# Substitutions in a nanobody against a YbjN domain-containing protein

The target is a YbjN domain-containing protein from Cytophagales.

Target sequence: MNRKKLENIESLLQELSVELHGQYTEYSDDTVILTVPVDKDETEFQSVKGYVVDKEPGKQVVILTGTVCTLHDHPSVDYLDLLKRNYQMVYCKLTITDEDYLEVEAATYYNYATADEVEAMIKEVATRTYELKKEFK

Starting nanobody, numbered sequentially along the chain: QVQLVESGGGLVRTGGSLRLSCAASGSIDGINMAKWYRQAPGLQREWIATIFRNGFVKYASSVEGRFTGSRENEETVYLYLNNLEPEDTAVYYCEVNMLIYDPDYWGQGTQVTVSS

Backbone model:
């Protein structure tokens, strides 16, 4: 199946932020921030970090993440429940970093992804992160 | 660790102007997103503006054209209130979000009173 080739992952993310009525910001040399609305009235926003890693020569992966909380503030969290929630997600997974942050992550090989798929990934990461942040307050 | 201080409120006459300030200290990566709200007695809190990290500002329709948000630096944002009307009387709040850590931080609020 032929997929639309991505000319530049940063350029795509910037265009998609505009289409989502969001904002695009460079955060560091290899990380960008997409801040997109998560409610119908576009008054609530969620930031999503975007970056690229090399998995194999010529195969780069775009990674989109949202940080929910530090698990140090939630010693009674039900990890089995968190794992079960992954079953309900389309593009996303709940992950725990080496620094004990709970994150929502979506990843794809950028050479094979369509713009529509990356847009859907951004929206799911933003929505799930926003909802979980409110839950884990 | 993060301390959020709002200031700049006061008493002004109809048609007057004020500059509200929201300063966050103790943050590792500064303000990612700042939201301004206001609340008059007996009413629900009203969203007014969102100032994004890149300096773009989105406004509520009730204040668009009269209020201007800006980002001074990584730790400080402003809200310029122009052509104030008595209906703008409220406590104005800043809520900020940092990227790496933490839920939203809220300030104590700053009172704006507009006399006729």
């Amino acid at each position: 199946m032929n997929r639309k080739k991505l000319e530049n992952i940063e350029s795509l993310l910037q265009e998609l932020s505009v289409e989502l009525h969001g904002q695009y910001t460079e955060y560091s040399d290899d990380t960008v921030i997409l801040t997109v609305p998560v409610d119908k009235d576009e008054t609530e926003f969620q930031s999503v970090k975007g970056y690229v890693v090399d998995k194999e020569p010529g195969k780069q992966v775009v990674i989109l993440t949202g940080t929910v909380c530090t698990l140090h503030d939630h010693p009674s969290v039900d990890y089995l429940d968190l794992l079960k929630r992954n079953y309900q997600m389309v593009y996303c997974k709940l992950t725990i970093t080496d620094e004990d942050y709970l994150e929502v992550e979506a990843a794809t090989y950028y050479n094979y992804a369509t713009a529509d798929e990356v847009e859907a990934m951004i929206k799911e990461v933003a929505t799930r992160t926003y909802e979980l942040k409110k839950e884990f307050k | 660790q993060v301390q959020l201080v709002e200031s700049g409120g006061g008493l002004v006459r109809t048609g007057g102007s004020l500059r509200l300030s929201c300063a966050a200290s103790g943050s590792i990566d500064g303000i990612n997103m700042a939201k301004w709200y206001r609340q008059a007695p007996g009413l629900q809190r009203e969203w007014i503006a969102t100032i994004f990290r890149n300096g773009f500002v989105k406004y509520a329709s009730s204040v668009e054209g009269r209020f201007t948000g800006s980002r001074e630096n990584e730790e400080t944002v402003y809200l310029y209130l122009n052509n104030l009307e008595p209906e703008d009387t409220a406590v104005y709040y800043c809520e900020v979000n940092m990227l790496i850590y933490d839920p939203d931080y809220w300030g104590q609020g700053t009172q704006v009173t507009v006399s006729s």

All structures and effects on binding described here are computed, not measured.

## CDR3 and CDR2 along the target's strands

The first variant is Pro103Leu in the binder's CDR3, where the proline has no stable contact with the target. Predicted binding is essentially unchanged. The leucine reaches target Cys69, but that apparently adds too little, and the starting design stays.

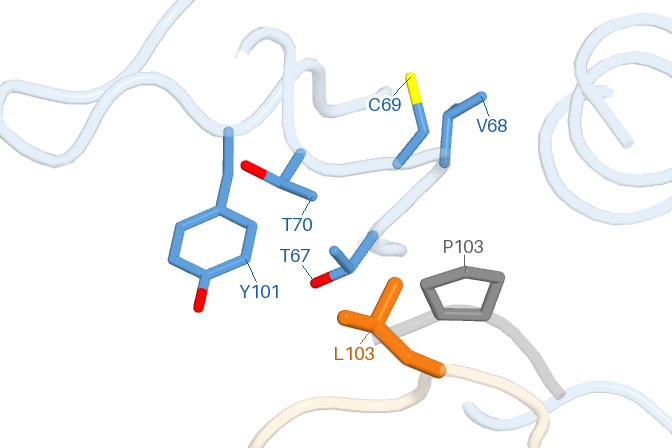
Pro103Leu near target Thr67, Cys69 and Tyr101 (blue), with the old side chain in gray overlaid on the new pose and the new one in orange. Each close-up shows one of several predicted models, with close polar atoms joined by dashes; the text counts only contacts that most of the models share.

In CDR2, Phe52Gln replaces a ring that lies against target Gln23, Thr35 and Phe45. Predicted binding is reduced. The complex cannot be modelled reliably, so the new contacts are unknown, but a polar amide is plausibly a poor substitute for a hydrophobic group beside target Phe45.

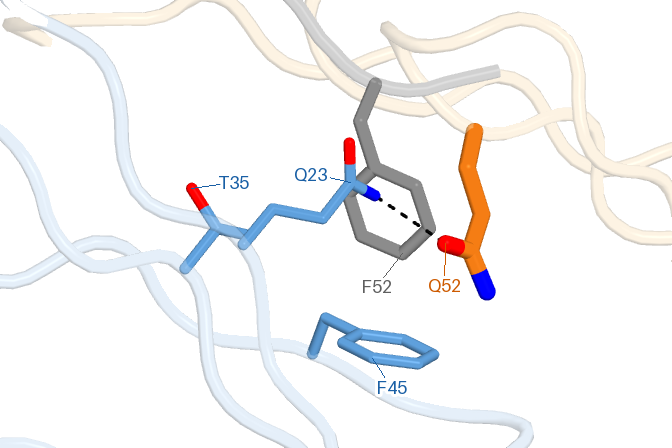
Phe52Gln with target Gln23, Thr35 and Phe45.

Tyr101Asp changes a CDR3 tyrosine that rests against, and hydrogen-bonds to, the target's own Tyr101. Predicted binding improves, making this the best design so far. The aspartate only grazes that target ring, so the contacts do not explain the gain.

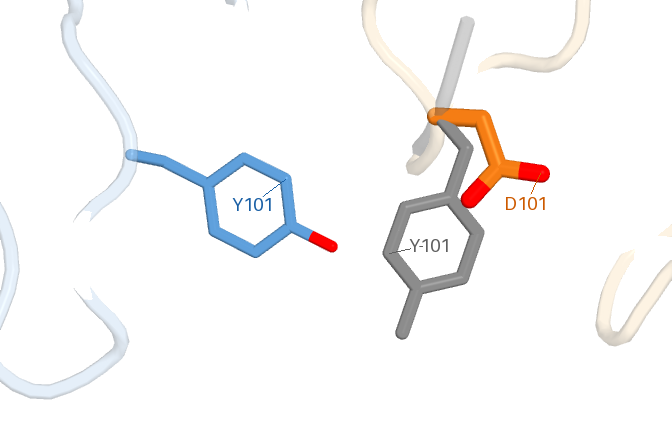
The binder's Tyr101Asp substitution beside target Tyr101.

## Around target Gln23, Thr25 and Tyr27

With Asp101 carried forward, Arg53Lys alters a CDR2 side chain lying across target Thr25, Tyr27 and Ile33. Predicted binding stays about the same, so arginine remains. Lysine still meets target Thr25 and Ile33, suggesting that another long, flexible, positive side chain can do much the same job.

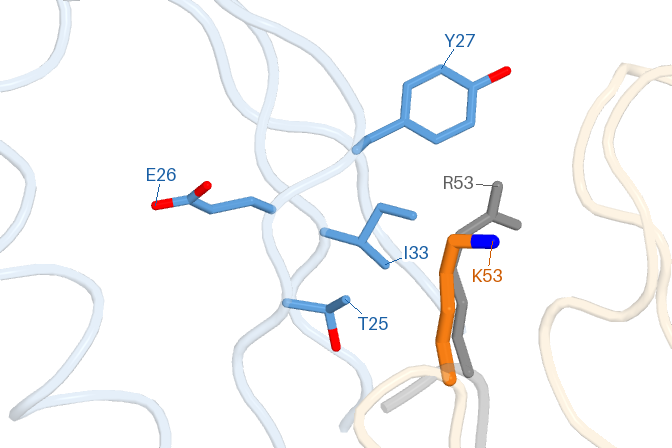
Arg53Lys with target Thr25, Tyr27 and Ile33.

Phe56Leu removes a CDR2 ring that leans on target Gln23. The result is reduced predicted binding. Leucine hardly reaches the glutamine, binder Arg53 loses target Tyr27, and binder Asn54 loses its hydrogen bond to the backbone of target Tyr24. The cost may come from unsettling the surrounding loop.

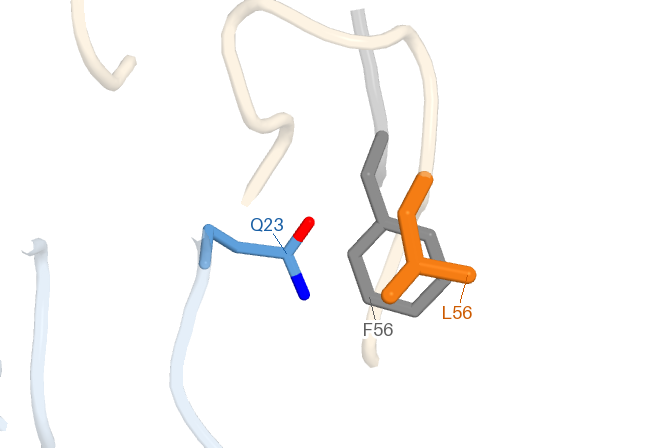
Phe56Leu beside target Gln23.

Arg53Tyr puts a ring where arginine spans target Thr25, Tyr27 and Ile33. Predicted binding is reduced. Of those partners, tyrosine keeps only Thr25, perhaps because a rigid, bulky ring cannot follow the surface as arginine and lysine do.

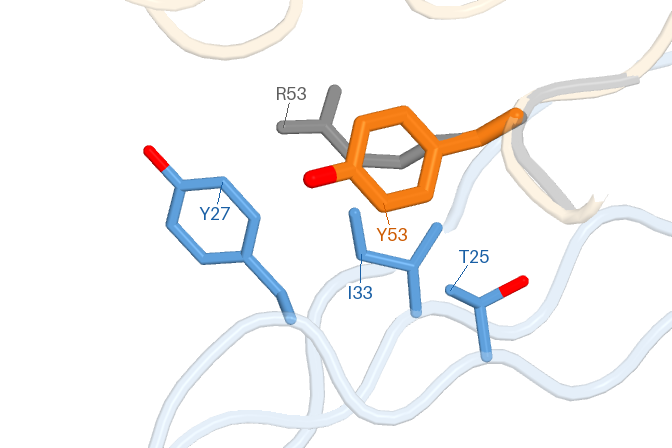
Arg53Tyr with target Thr25, Tyr27 and Ile33.

Arg53Tyr/Ile100Glu/Asp102His combines that substitution with two in CDR3, where Ile100 skims target Tyr27 and Tyr101 and Asp102 skims target Lys133. Against the best design so far, predicted binding is reduced. Glu100 forms a hydrogen bond to target Tyr27 and a salt bridge to target Lys49, but His102 finds no lasting partner and Tyr53 again meets only target Thr25. Binder Asp29, Asn54 and Leu99 also lose contacts. Tyr53, unfavorable alone, probably contributes, while the other two effects cannot be separated.

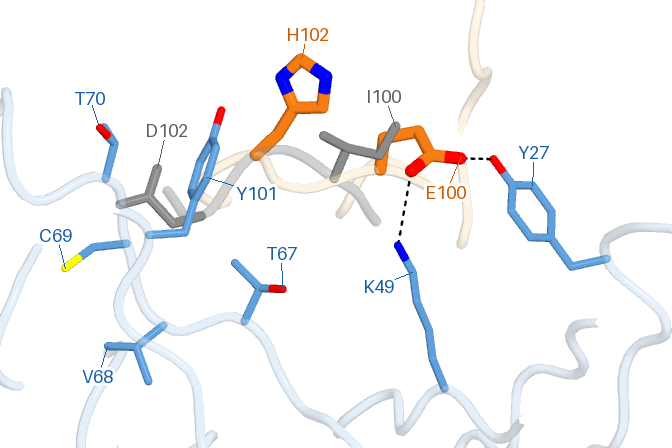
Ile100Glu and Asp102His with target Tyr27, Lys49, Thr67 to Thr70 and Tyr101.

Phe56Val places a small, branched side chain where the ring touches target Gln23. There is little change in predicted binding, and the variant is set aside. Valine preserves the contact that leucine nearly lost, so shape may matter more here than size or aromaticity.

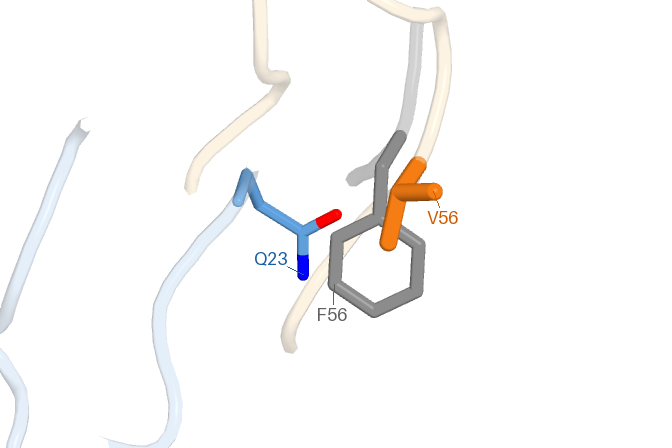
Phe56Val beside target Gln23.

## CDR3 from target Tyr27 to Lys133

Leu99Phe enlarges a binder residue seated on target Tyr27 and Ile33. Predicted binding holds roughly level, and leucine stays. Phenylalanine keeps only the tyrosine contact. Binder Asp101 gains a salt bridge to target Lys49 and a hydrogen bond to target Thr67, while binder Met33 leaves target Thr35, so gains and losses may cancel.

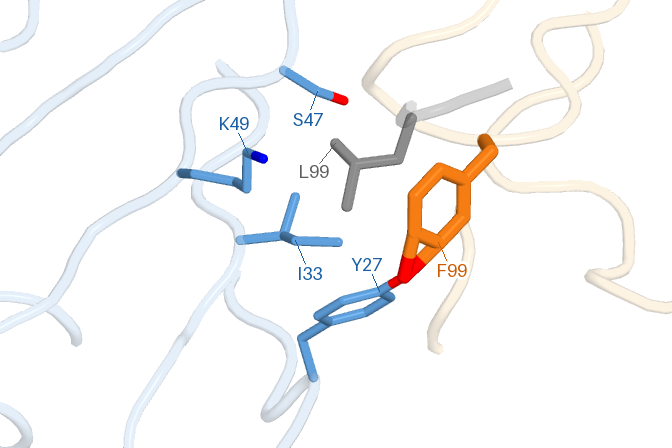
Leu99Phe with target Tyr27, Ile33, Ser47 and Lys49.

Next door, Ile100Tyr replaces the isoleucine that brushes target Tyr27 and Tyr101. This leaves predicted binding about unchanged and is not kept. The new ring lies against target Tyr27 and Lys49 and hydrogen-bonds to the lysine. Loss of the hydrogen bond from binder framework Tyr37 to target Glu44 may offset that.

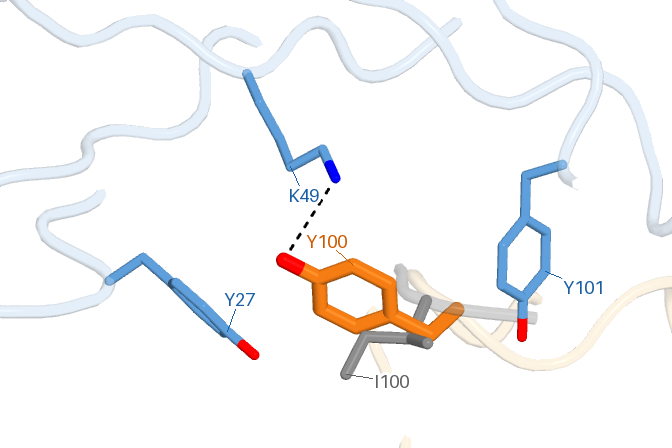
Ile100Tyr with target Tyr27, Lys49 and Tyr101.

Arg53Pro/Asn97Asp/Asp102Leu changes the arginine over target Thr25, Tyr27 and Ile33, along with two CDR3 residues in marginal contact with target Lys133. Binder Asn97 also grazes target Ser47. Predicted binding is similar, and none of the three is retained. Pro53 sits against target Thr25 and Thr35, Asp97 forms a salt bridge with target Lys133, and Leu102 lies along target Thr67, Val68 and Cys69. These contacts might compensate for the missing arginine, but no substitution is isolated.

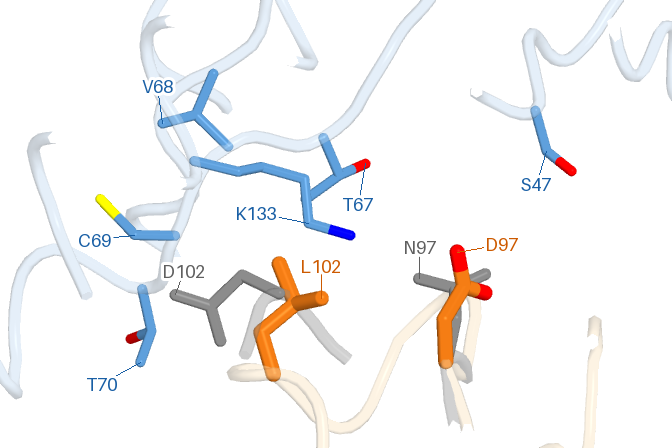
Asn97Asp and Asp102Leu with target Ser47, Thr67 to Thr70 and Lys133.

## The surfaces at target Phe45 and Thr67

Phe52Leu trades the ring against target Gln23, Thr35 and Phe45 for an aliphatic side chain. Predicted binding is largely unaffected, so phenylalanine remains. The nanobody shifts on the target, with leucine still touching target Gln23 and Phe45 and binder Asn32 and Asn54 making new hydrogen bonds. Taken with the glutamine variant, this suggests that position 52 needs hydrophobicity more than a ring.

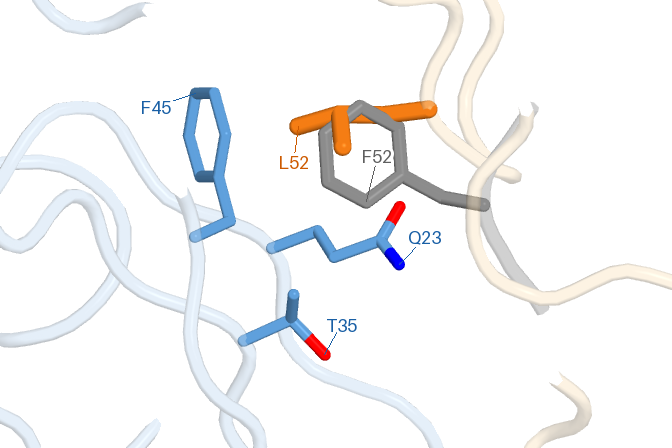
Phe52Leu with target Gln23, Thr35 and Phe45.

Pro103Leu returns, now in a binder carrying Asp101, where the proline still lacks a stable partner. Predicted binding is improved, and Tyr101Asp/Pro103Leu becomes the best design so far. Leucine now covers target Thr67 as well as Cys69. Binder Asp102 gains a hydrogen bond to target Ser47 as binder Asn32 loses its own, and the backbone of binder Leu99 bonds to target Lys49. Since the same substitution was neutral earlier, Asp101 may let CDR3 settle where leucine is useful.

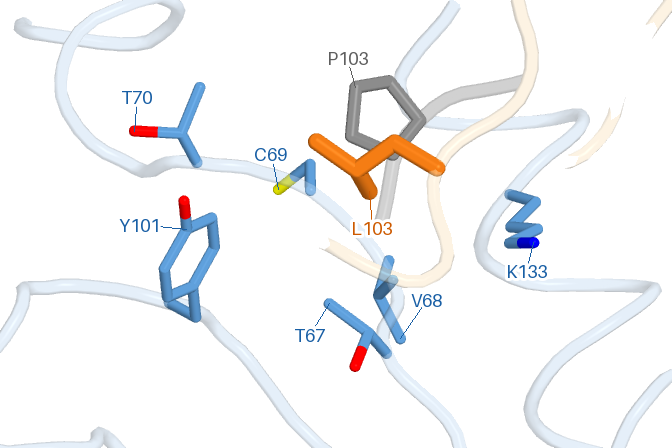
Pro103Leu, with the old binder overlaid on the new pose, near target Thr67, Cys69, Tyr101 and Lys133.

In CDR1, Met33Gly removes a side chain resting on target Thr35 and Phe45. This reduces predicted binding. Glycine makes no persistent contact, so it probably leaves a hydrophobic gap and may also loosen the loop.

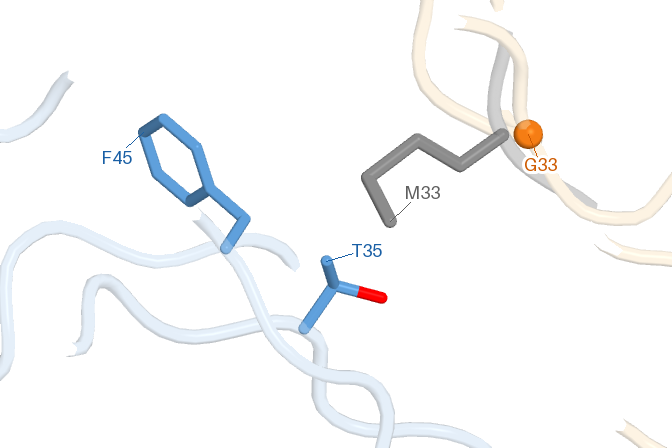
Met33Gly with target Thr35 and Phe45.

## The target's acidic loop and the binder's CDR3

Lys35Asn/Lys58Ala/Leu99Asn alters three contacting residues of the binder. Lys35 forms a salt bridge with target Glu44, while Lys58 pairs with target Glu42, bonds to its backbone and touches target Phe45. Leu99 meets target Tyr27 and, through its backbone, target Lys49. Predicted binding is about unchanged, and the variant is not kept. Both salt bridges vanish, Asn99 stays against target Tyr27, and binder Thr50 gains contact with target Phe45. The charge pairs may be worth little, as is common when water competes for them, or compensation may hide their loss.

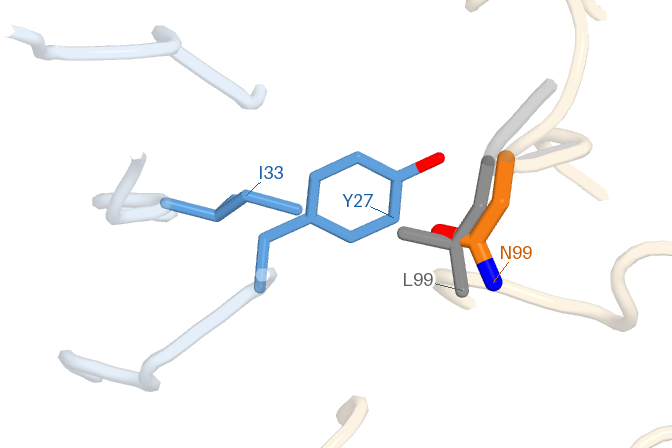
Leu99Asn with target Tyr27 and Ile33.

Asp102Gly removes a side chain that now hydrogen-bonds to target Ser47 and Thr67, from a residue whose backbone bonds to target Lys133. Predicted binding scarcely moves, so the best design so far stands. Glycine keeps the backbone bond, the backbone of binder Asp101 picks up target Thr67, and binder Leu99 regains target Ile33. The loop seems able to make up for the missing carboxylate.

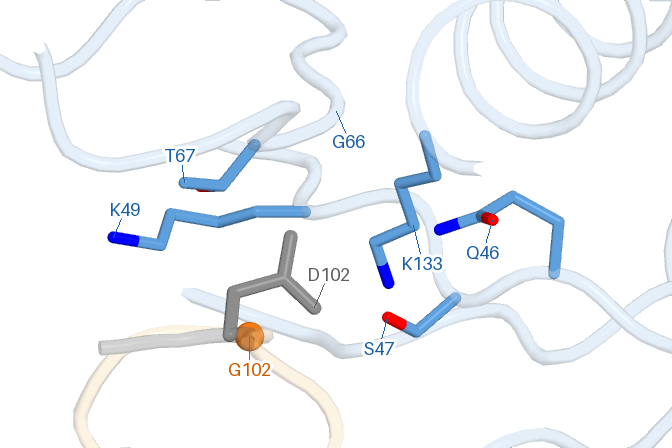
Asp102Gly with target Ser47, Lys49, Thr67 and Lys133.

Thr50Ile/Phe56Asp/Asp102Gly joins that substitution to two in CDR2, where Thr50 only just reaches target Thr43 and Phe56 leans on target Gln23. Predicted binding improves, and all three are carried forward. Ile50 fits against target Thr43 and Phe45, Asp56 has only glancing contact with target Gln23, and Gly102 retains its bond to target Lys133. Binder Lys35 gains a hydrogen bond to the backbone of target Thr43, while binder Tyr37 loses its bond to target Glu44. Added hydrophobic contact from Ile50 is a plausible cause, but only the neutral glycine substitution was tested alone, so the credit belongs to the combination.

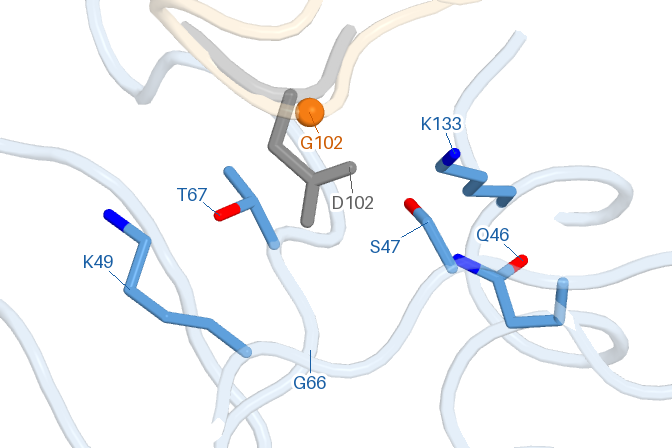
Asp102Gly within the triple variant, with target Ser47, Lys49, Thr67 and Lys133.

## The whole interface

The best design overall is Thr50Ile/Phe56Asp/Tyr101Asp/Asp102Gly/Pro103Leu. Its predicted binding is greatly improved over the start, and its interface is modelled with confidence.

Final sequence: QVQLVESGGGLVRTGGSLRLSCAASGSIDGINMAKWYRQAPGLQREWIAIIFRNGDVKYASSVEGRFTGSRENEETVYLYLNNLEPEDTAVYYCEVNMLIDGLDYWGQGTQVTVSS

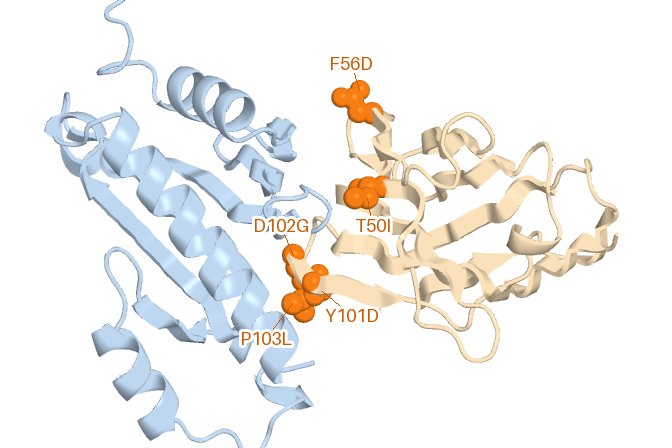
The final complex, with the target in pale blue, the binder in pale orange and the side chains that differ from the start as orange spheres.

The predictions favor hydrophobic cover for target Phe45, supplied by binder Met33, Phe52 and Ile50, with leucine tolerated at 52. In CDR3 they favor aspartate at 101 together with leucine at 103, which ends up against target Thr67 and Tyr101. Binder position 102 needs no side chain to hold target Lys133, which also pairs with binder Asp104.

Elsewhere, a flexible arginine or lysine at binder position 53 suits the surface at target Thr25, and binder Leu99 covers target Tyr27 and Ile33. Binder Lys35 and Lys58 complement the target's acidic loop, although variants that add salt bridges elsewhere bring no predicted gain. In the binder, the predictions argue against glycine at 33, glutamine at 52, tyrosine at 53 and leucine at 56. They also support retesting a neutral substitution once its neighbors have changed.